Nanobody variants against cystatin-C

The target was cystatin-C from Paralichthys olivaceus.

Target sequence: NLVGAPRDINISEAQDALDFAVAKHNSGTNDMFLRQVAEVVRVQRQVVSGNKYIITVKMAKTPCRKDRVVNEVCEIHKDPALAQPYECTFSVWSRPWIPDLQLVGEKC

Starting nanobody, numbered sequentially along the chain: QLQLVESGGGLVQAGGSLRLSCTASGSVFHAGWFRQGPGKEREFVAYIEWSDGTTYYADSVKGRFTISRDNAKNTLYLQMNSLKSEDTAVYYCAALARDRNFKTVWGKGTRVTVSS

The two are predicted to dock like this:
Amino acid sequence: NLVGAPRDINISEAQDALDFAVAKHNSGTNDMFLRQVAEVVRVQRQVVSGNKYIITVKMAKTPCRKDRVVNEVCEIHKDPALAQPYECTFSVWSRPWIPDLQLVGEKC
Amino acid sequence: QLQLVESGGGLVQAGGSLRLSCTASGSVFHAGWFRQGPGKEREFVAYIEWSDGTTYYADSVKGRFTISRDNAKNTLYLQMNSLKSEDTAVYYCAALARDRNFKTVWGKGTRVTVSS
């Protein structure tokens, strides 16, 4: 068992980590519109003190405003010029003995 | 607001079993069980990865306790077998709320007393 070597996993094993990272990403963007995941590119898990999930996705803009949308499904713009897709890699640290998650990396 | 409600605690003889439940009033994830014994700090017991069901346990309970979830009922369970006096504690569930703040939510706890 290799400690510290990331291994590819299915997104189903990291969906919670991705949801957390996307929420943190949206709180940090400069405009009023939500981004959503357009495509999952790669998902890895690294065994550390707990697990580190390393998730690469393509993000894109939606027409939904951050200050008005609560728990709604919001679709990415159909017009590519408005969607403006970009790639991000998120690193999320999950330690079972701590009832919290931590975004430890964000490279867009 | 979002609430976590534990149930299933009680008095049980050593060697016995209890099943704790934790029902969430809304969407949660990153959920686990913690406990606080008399005069002790709150400690980790068990955790389940909500998305894929992977489980983790404190060494002191490994092999005796089993964590599980029922997504349809929005409920977390802790099956406690081969109970020892050292397991006497108030048991709490904790989870992250699936809202835009992603804050940790704690239940009010359920008391488990293991007698000889």
């Amino acid at each position: 068992n290799l400690v510290g070597a990331p291994r590819d996993i299915n997104i189903s094993e990291a969906q919670d980590a991705l949801d957390f990272a996307v929420a943190k990403h949206n709180s940090g963007t400069n405009d009023m519109f939500l981004r959503q995941v357009a495509e999952v590119v790669r998902v890895q898990r690294q065994v550390v003190s707990g697990n580190k999930y390393i998730i690469t996705v393509k993000m894109a803009k939606t027409p939904c405003r951050k200050d008005r949308v609560v728990n709604e499904v919001c679709e990415i713009h159909k017009d590519p010029a408005l969607a403006q897709p970009y790639e991000c890699t998120f690193s999320v640290w999950s330690r079972p003995w701590i009832p919290d998650l931590q975004l430890v990396g964000e490279k867009c | 607001q979002l609430q976590l409600v534990e149930s299933g605690g009680g008095l049980v003889q050593a060697g016995g079993s209890l099943r704790l439940s934790c029902t969430a009033s809304g969407s949660v994830f990153h959920a686990g069980w913690f406990r606080q014994g008399p005069g002790k700090e709150r400690e980790f017991v068990a955790y389940i990865e909500w998305s894929d069901g992977t489980t983790y346990y404190a060494d002191s309970v490994k092999g005796r306790f089993t964590i599980s979830r029922d997504n349809a009922k929005n409920t977390l369970y802790l099956q406690m077998n081969s109970l020892k006096s050292e397991d006497t504690a108030v048991y709490y569930c904790a989870a992250l709320a699936r809202d835009r703040n992603f804050k940790t939510v704690w239940g009010k706890g359920t008391r488990v007393t293991v007698s000889s």

All structures were computed, and every verdict on binding is a prediction from a modelled interface, not a measurement.

Our calculations indicated that the binder replacements His30→Met and Tyr47→Leu together strongly disfavored complex formation. In the starting design, which remained the template, His30 hydrogen-bonded to the target backbone at Ile98 and Asp100, while Tyr47 rested on target Pro96. The variant could not be placed reliably. Methionine lacks histidine's ring nitrogens for such bonds, but either replacement could have been responsible.

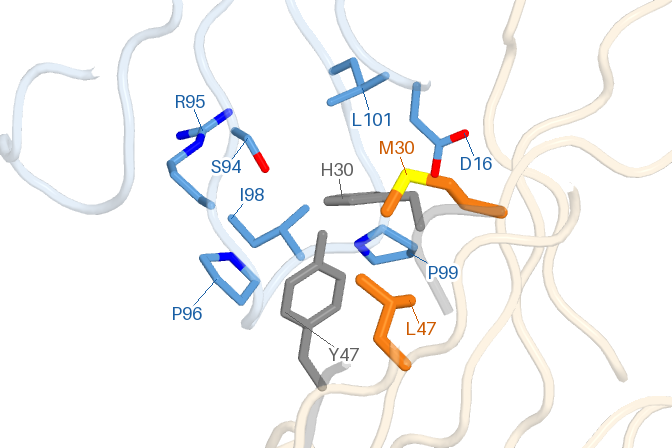
His30→Met and Tyr47→Leu near target Pro96, Ile98 and Pro99, with old side chains gray, new ones orange and target residues blue. The close-ups each come from a single predicted structure, whose polar contacts are dashed; a bond that most other predictions lack is treated as absent in the text.

Bottom line on Tyr47→Ile: slightly poorer predicted binding than the template. Isoleucine still touched target Pro96, and binder Ser51 and Thr104 gained hydrogen bonds. A flat aromatic face may have suited the proline ring better than a branched chain did.

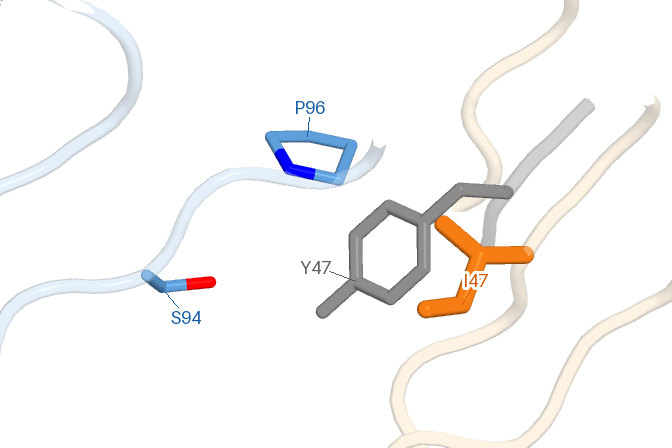
Tyr47→Ile beside target Ser94 and Pro96.

Status of Leu96→Thr with Thr104→Ser: predicted affinity diminished versus the template. Leu96 had lain against target Asp100 and Leu101, whereas threonine only grazed target Pro99. Ser104 hydrogen-bonded to target Asp100 but gave up Thr104's packing and backbone bond at that proline. Both side chains shrank, which probably loosened the fit.

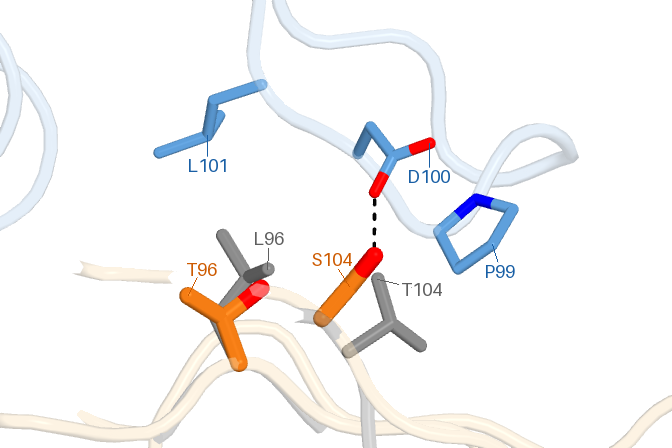
Leu96→Thr and Thr104→Ser beside target Pro99, Asp100 and Leu101.

The variant with Asp52→Met and Thr104→Met was predicted to leave the binder far less able to bind. It removed an acid near target Glu13, but also the hydroxyl of Thr104, a residue that had bonded to the backbone of target Pro99. No dependable binding arrangement emerged, so the cause stayed unresolved.

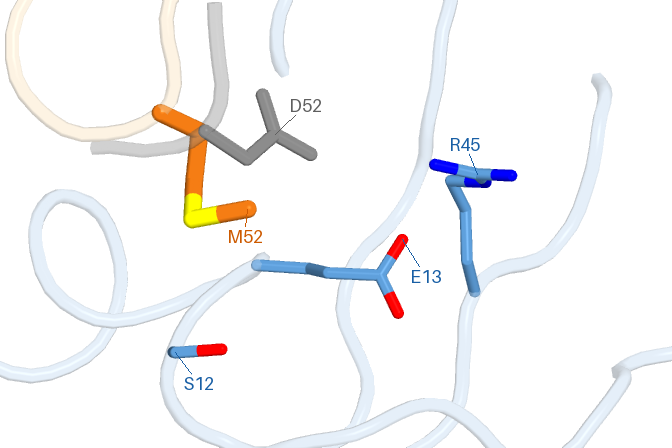
Asp52→Met near target Ser12, Glu13 and Arg45.

Our calculations indicated that His30→Tyr with Leu96→Asn weighed heavily against complex formation. Both original residues had packed against target Asp100 and Leu101, and the variant had no trustworthy placement. A larger ring and a polar amide may have been incompatible with that shared surface.

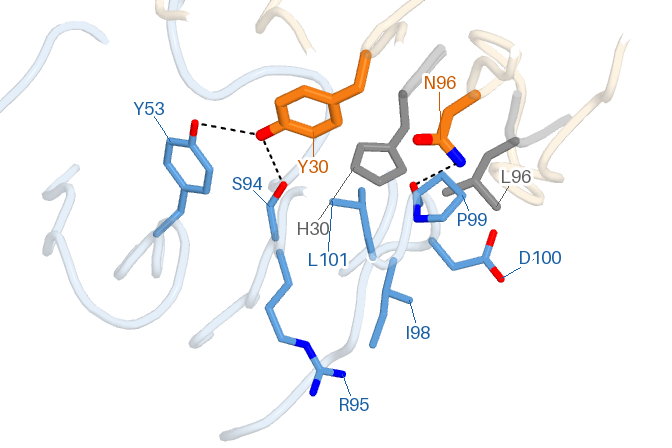
His30→Tyr and Leu96→Asn near target Ile98, Pro99, Asp100 and Leu101.

Bottom line on Phe29→Tyr: poorer modelled binding. Phenylalanine had touched target Asp16 and Leu101. Tyrosine kept the Asp16 contact and hydrogen-bonded to target Asp19, but left Leu101, while binder His30 lost contacts with target Pro99 and Asp100. The new polar bond apparently did not repay those losses.

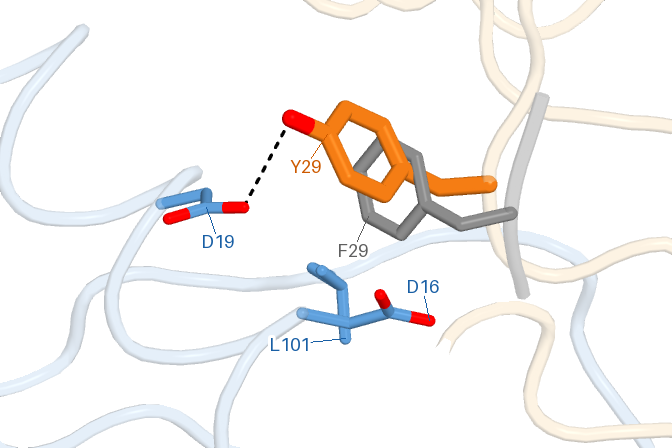
Phe29→Tyr among target Asp16, Asp19 and Leu101.

Status of Asn101→Tyr: predicted affinity roughly retained, with the template unchanged. Asparagine had only brushed target Lys24, and tyrosine found no lasting partner, suggesting that this position contributed little.

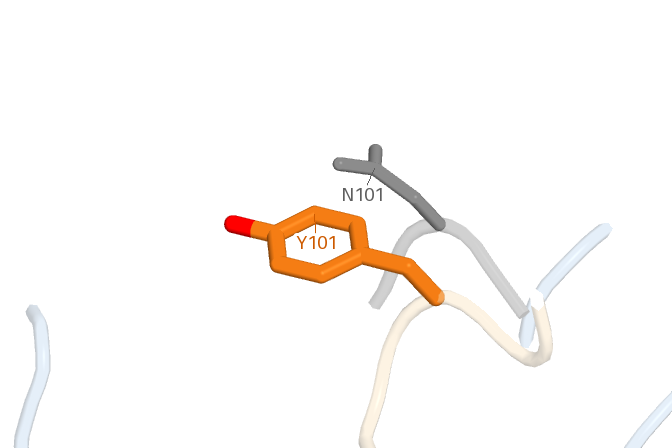
Asn101→Tyr, with no target residue near enough to be drawn.

The Glu49→Arg variant was expected to be less able to bind than the template. Glutamate had sat near the like-charged target Asp16, whereas arginine formed a salt bridge with target Glu13 and a hydrogen bond with target Tyr53. However, binder Phe29 shifted its contact from target Asp16 to Asp19, and binder Tyr56 lost its bond to target Asn51. Accommodating the long side chain may have cost more than the charge pairing returned.

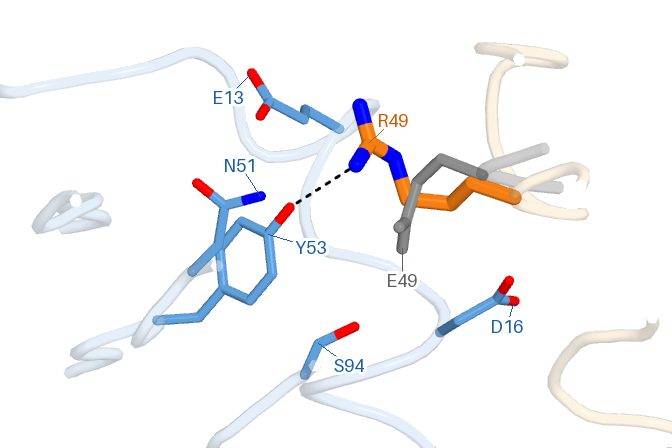
Glu49→Arg near target Glu13, Asp16 and Tyr53.

Our calculations indicated that Leu96→Thr alone disfavored complex formation. Packing against target Asp100 and Leu101 again gave way to a faint contact with Pro99, and binder Phe34 lost touch with target Trp97. The position appeared to need leucine's nonpolar reach, which the shorter, more polar threonine could not supply.

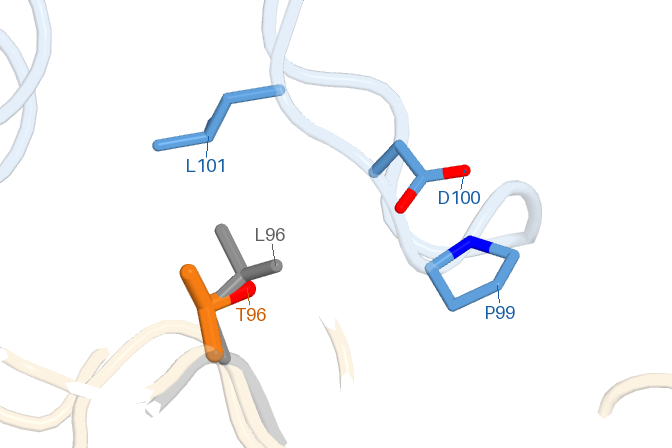
Leu96→Thr beside target Pro99, Asp100 and Leu101.

Bottom line on Glu49→Tyr with Ser51→Thr: much poorer predicted binding. Ser51 had hydrogen-bonded to the backbone of target Ser12 and, through its own backbone, to target Asp16, which also lay near Glu49. Added bulk might have crowded this end of the target helix, but the modelled complex was too uncertain to tell.

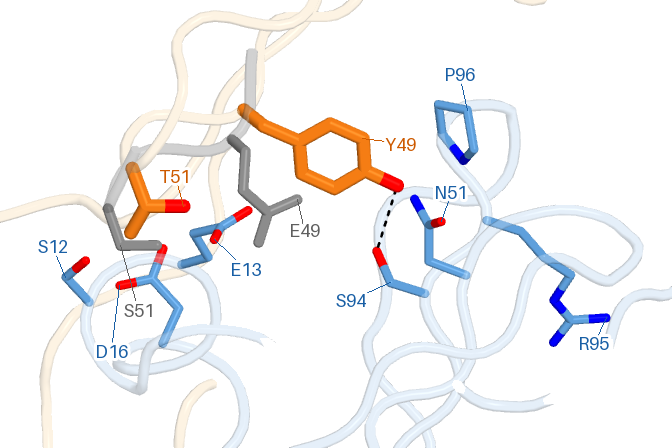
Glu49→Tyr and Ser51→Thr near target Ser12, Glu13 and Asp16.

Status of Phe29→Leu with Asp52→Tyr: predicted affinity improved, and this variant became the template. Leucine kept contact with target Asp16 but not Leu101. Tyr52 packed against target Ser12 and Glu13, where aspartate had faced a like charge, and binder Ser51 gained a hydrogen bond to target Asp16. Exchanging repulsion for packing was a plausible benefit, although the comparison did not separate the replacements.

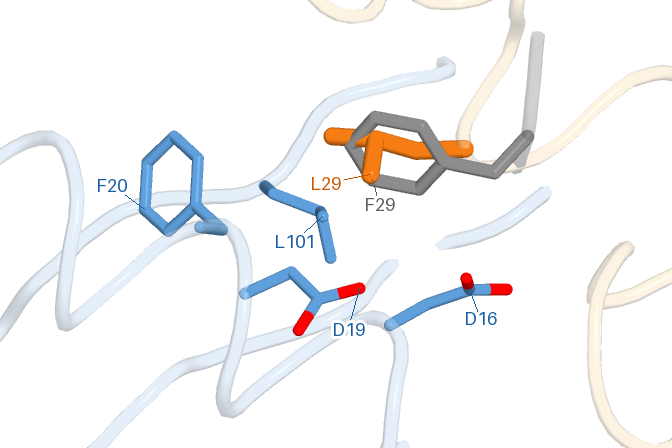
Phe29→Leu among target Asp16, Asp19, Phe20 and Leu101.

The variant with Leu29→Phe and Glu49→Asp was predicted to be better able to bind, and it took over as the template, with Tyr52 retained. Phenylalanine reached target Phe20 and Leu101 as well as Asp16. Asp49 lost glutamate's hydrogen bond to target Tyr53 and lay near target Asp16, hardly an obvious advantage. Meanwhile, binder His30 gained bonds to the target backbone at Arg95 and Ile98 and packing on Pro99, so the benefit may have been indirect.

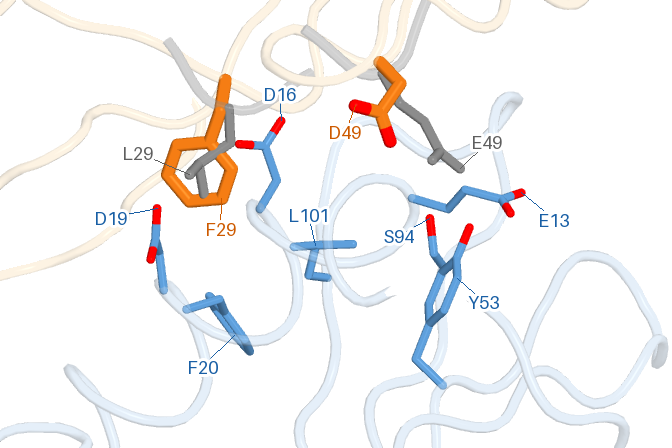
Leu29→Phe and Glu49→Asp near target Asp16, Phe20, Tyr53 and Leu101.

Our calculations indicated that Val28→Thr with Leu96→Asn strongly disfavored complex formation. Neither residue at binder position 28 made sustained contact. Asn96 bonded to the backbone of target Pro99 but surrendered leucine's packing on Asp100 and Leu101, and binder His30 lost its newly gained contacts. That made position 96 the likelier cause, without proving it.

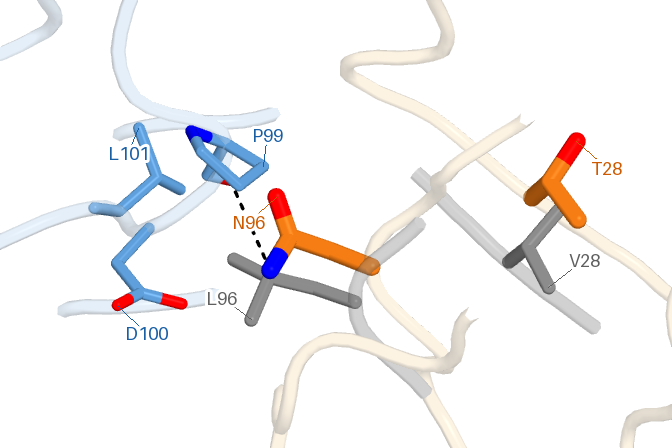
Val28→Thr and Leu96→Asn, shown with target Pro99, Asp100 and Leu101.

Bottom line on Tyr52→Ser with Leu96→Thr: far poorer computed binding. Serine scarcely reached target Ser12 and Glu13, which tyrosine had covered, and threonine again fell short of target Asp100 and Leu101. Binder His30 also lost its previous bonds to the target backbone. New hydrogen bonds elsewhere seemed unable to make up for thinner packing at both sites.

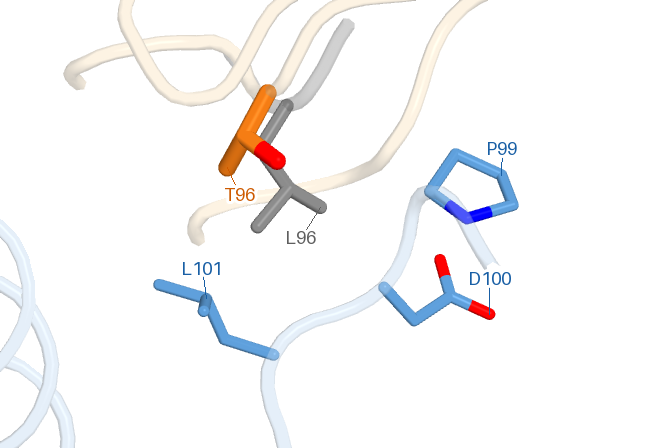
Leu96→Thr near target Pro99, Asp100 and Leu101.

Status of Phe29→Tyr on this template: predicted affinity about the same, and the replacement was not kept. Tyrosine exchanged target Asp16 for Asp19 while holding Phe20 and Leu101, though binder His30 lost bonds to the target backbone. The preserved hydrophobic contacts may explain why tyrosine was tolerated better here than in the starting design.

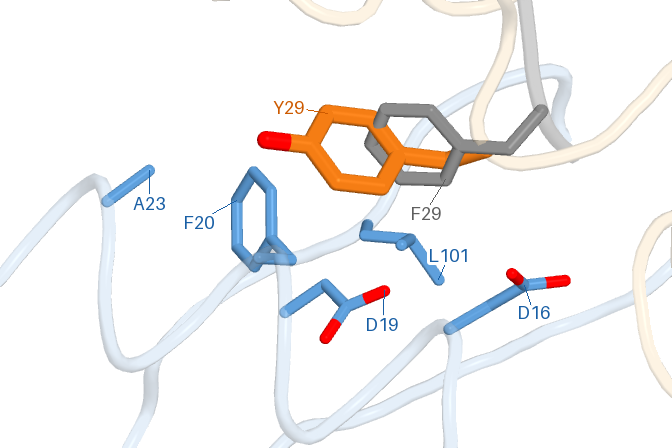
Phe29→Tyr among target Asp16, Asp19, Phe20 and Leu101.

The Phe29→Leu variant was expected to be better able to bind, and it became the template. Leucine touched only target Asp16, giving up Phe20 and Leu101, so the contacts did not explain the gain. This design differed from the earlier Leu29 template only by Glu49→Asp, which pointed to the shorter acid as the useful half of its pairing with Leu29→Phe.

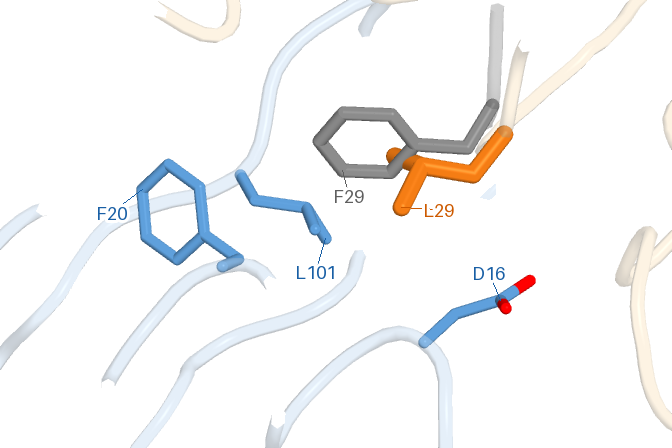
Phe29→Leu beside target Asp16, Phe20 and Leu101.

Our calculations indicated that Asp49→Glu with Arg100→Pro disfavored complex formation. Glutamate recovered the bond to target Tyr53, but binder His30 lost contacts with target Arg95, Ile98 and Pro99. Arg100 had hydrogen-bonded to the target backbone at Lys66 and Arg68, whereas proline, which has no donor, merely skimmed target Ser27. Either loss could have mattered.

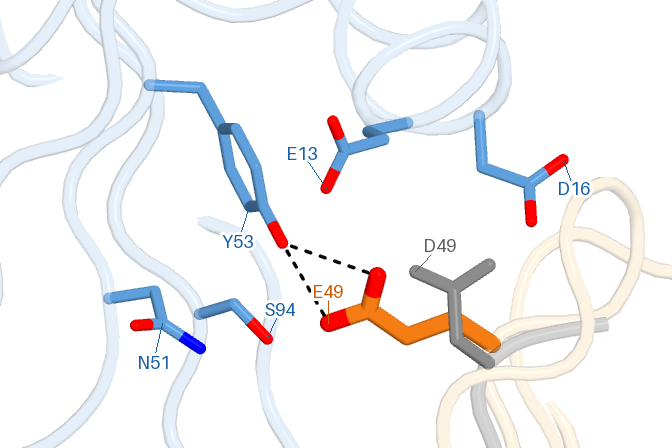
Asp49→Glu near target Glu13, Asp16 and Tyr53.

Bottom line on Arg98→His with Phe102→Lys: much weaker predicted binding. Arg98 had formed salt bridges with target Asp16 and Asp19, and Phe102 had covered target Asp19, Phe20 and Ala23. The variant had no reliable placement. Histidine is shorter than arginine and mostly uncharged, and lysine lacks an aromatic face, so both may have loosened the hold on this helix.

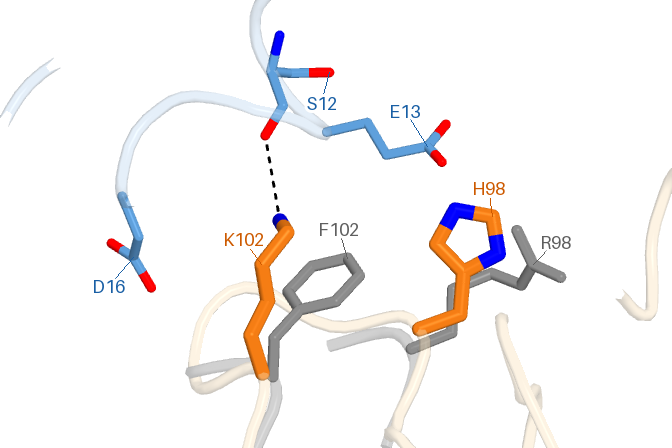
Arg98→His and Phe102→Lys, with the old binder laid onto the new pose and target Ser12, Glu13 and Asp16 drawn.

Status of Leu29→Phe with Thr104→Ser: modelled affinity diminished versus the template. Phenylalanine regained target Phe20 and Leu101, but serine lost threonine's backbone bond and most of its contact at target Pro99. Binder Trp50 and Arg100 also lost bonds to target Asp16 and Lys66, respectively. Since phenylalanine had already trailed leucine, the cost of serine itself remained uncertain.

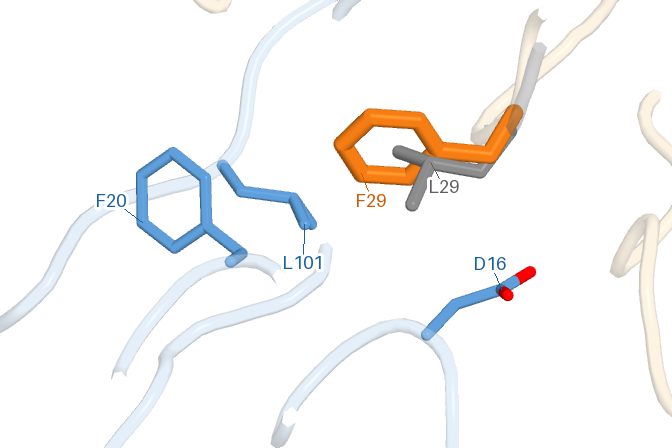
Leu29→Phe beside target Asp16, Phe20 and Leu101.

The best design overall carried Phe29→Leu, Glu49→Asp and Asp52→Tyr. It was predicted to bind far better than the starting nanobody, and its interface was modelled with confidence.

Final sequence: QLQLVESGGGLVQAGGSLRLSCTASGSVLHAGWFRQGPGKEREFVAYIDWSYGTTYYADSVKGRFTISRDNAKNTLYLQMNSLKSEDTAVYYCAALARDRNFKTVWGKGTRVTVSS

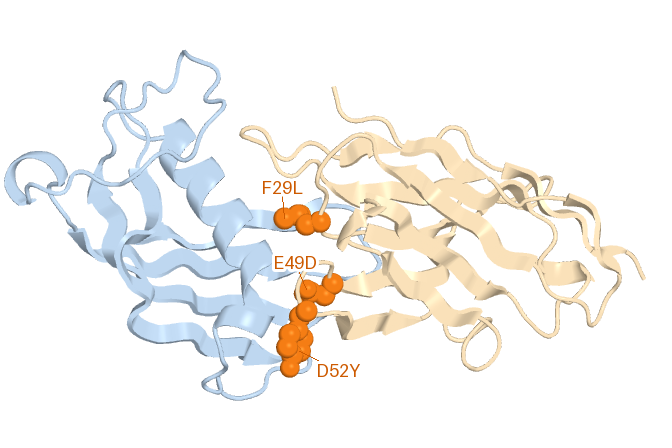
The whole final complex, with the target pale blue, the binder pale orange and side chains that differ from the start as orange spheres.

The predictions favored a binder that held both the target stretch from Arg95 to Leu101 and the helical region from Ser12 to Ala23. On the former, the binder's aromatic Phe34, Phe44, Tyr47, Tyr56 and Trp106 covered target Pro96, Trp97 and Pro99, although of these aromatics only Tyr47 was varied. Binder His30 and Thr104 combined packing with bonds to the target backbone, and position 96 did best with nonpolar leucine.

Along the helix, the favored binder had Arg98 to pair with target Asp16 and Asp19, Ser51 for hydrogen bonding, and aromatic residues at 52 and 102 for packing. Leucine was preferred at 29 and the short aspartate at 49, even though alternatives made more direct contacts. Binder Arg100 added bonds to a separate target loop.

The predictions argued against small polar residues at binder position 96 and against arginine at 49, despite the nearby target acids. They also suggested caution in replacing binder His30, Ser51, Tyr52, Arg98, Arg100, Phe102 or Thr104, though that evidence came only from paired replacements. A new hydrogen bond or salt bridge was generally not favored when it came at the expense of existing packing.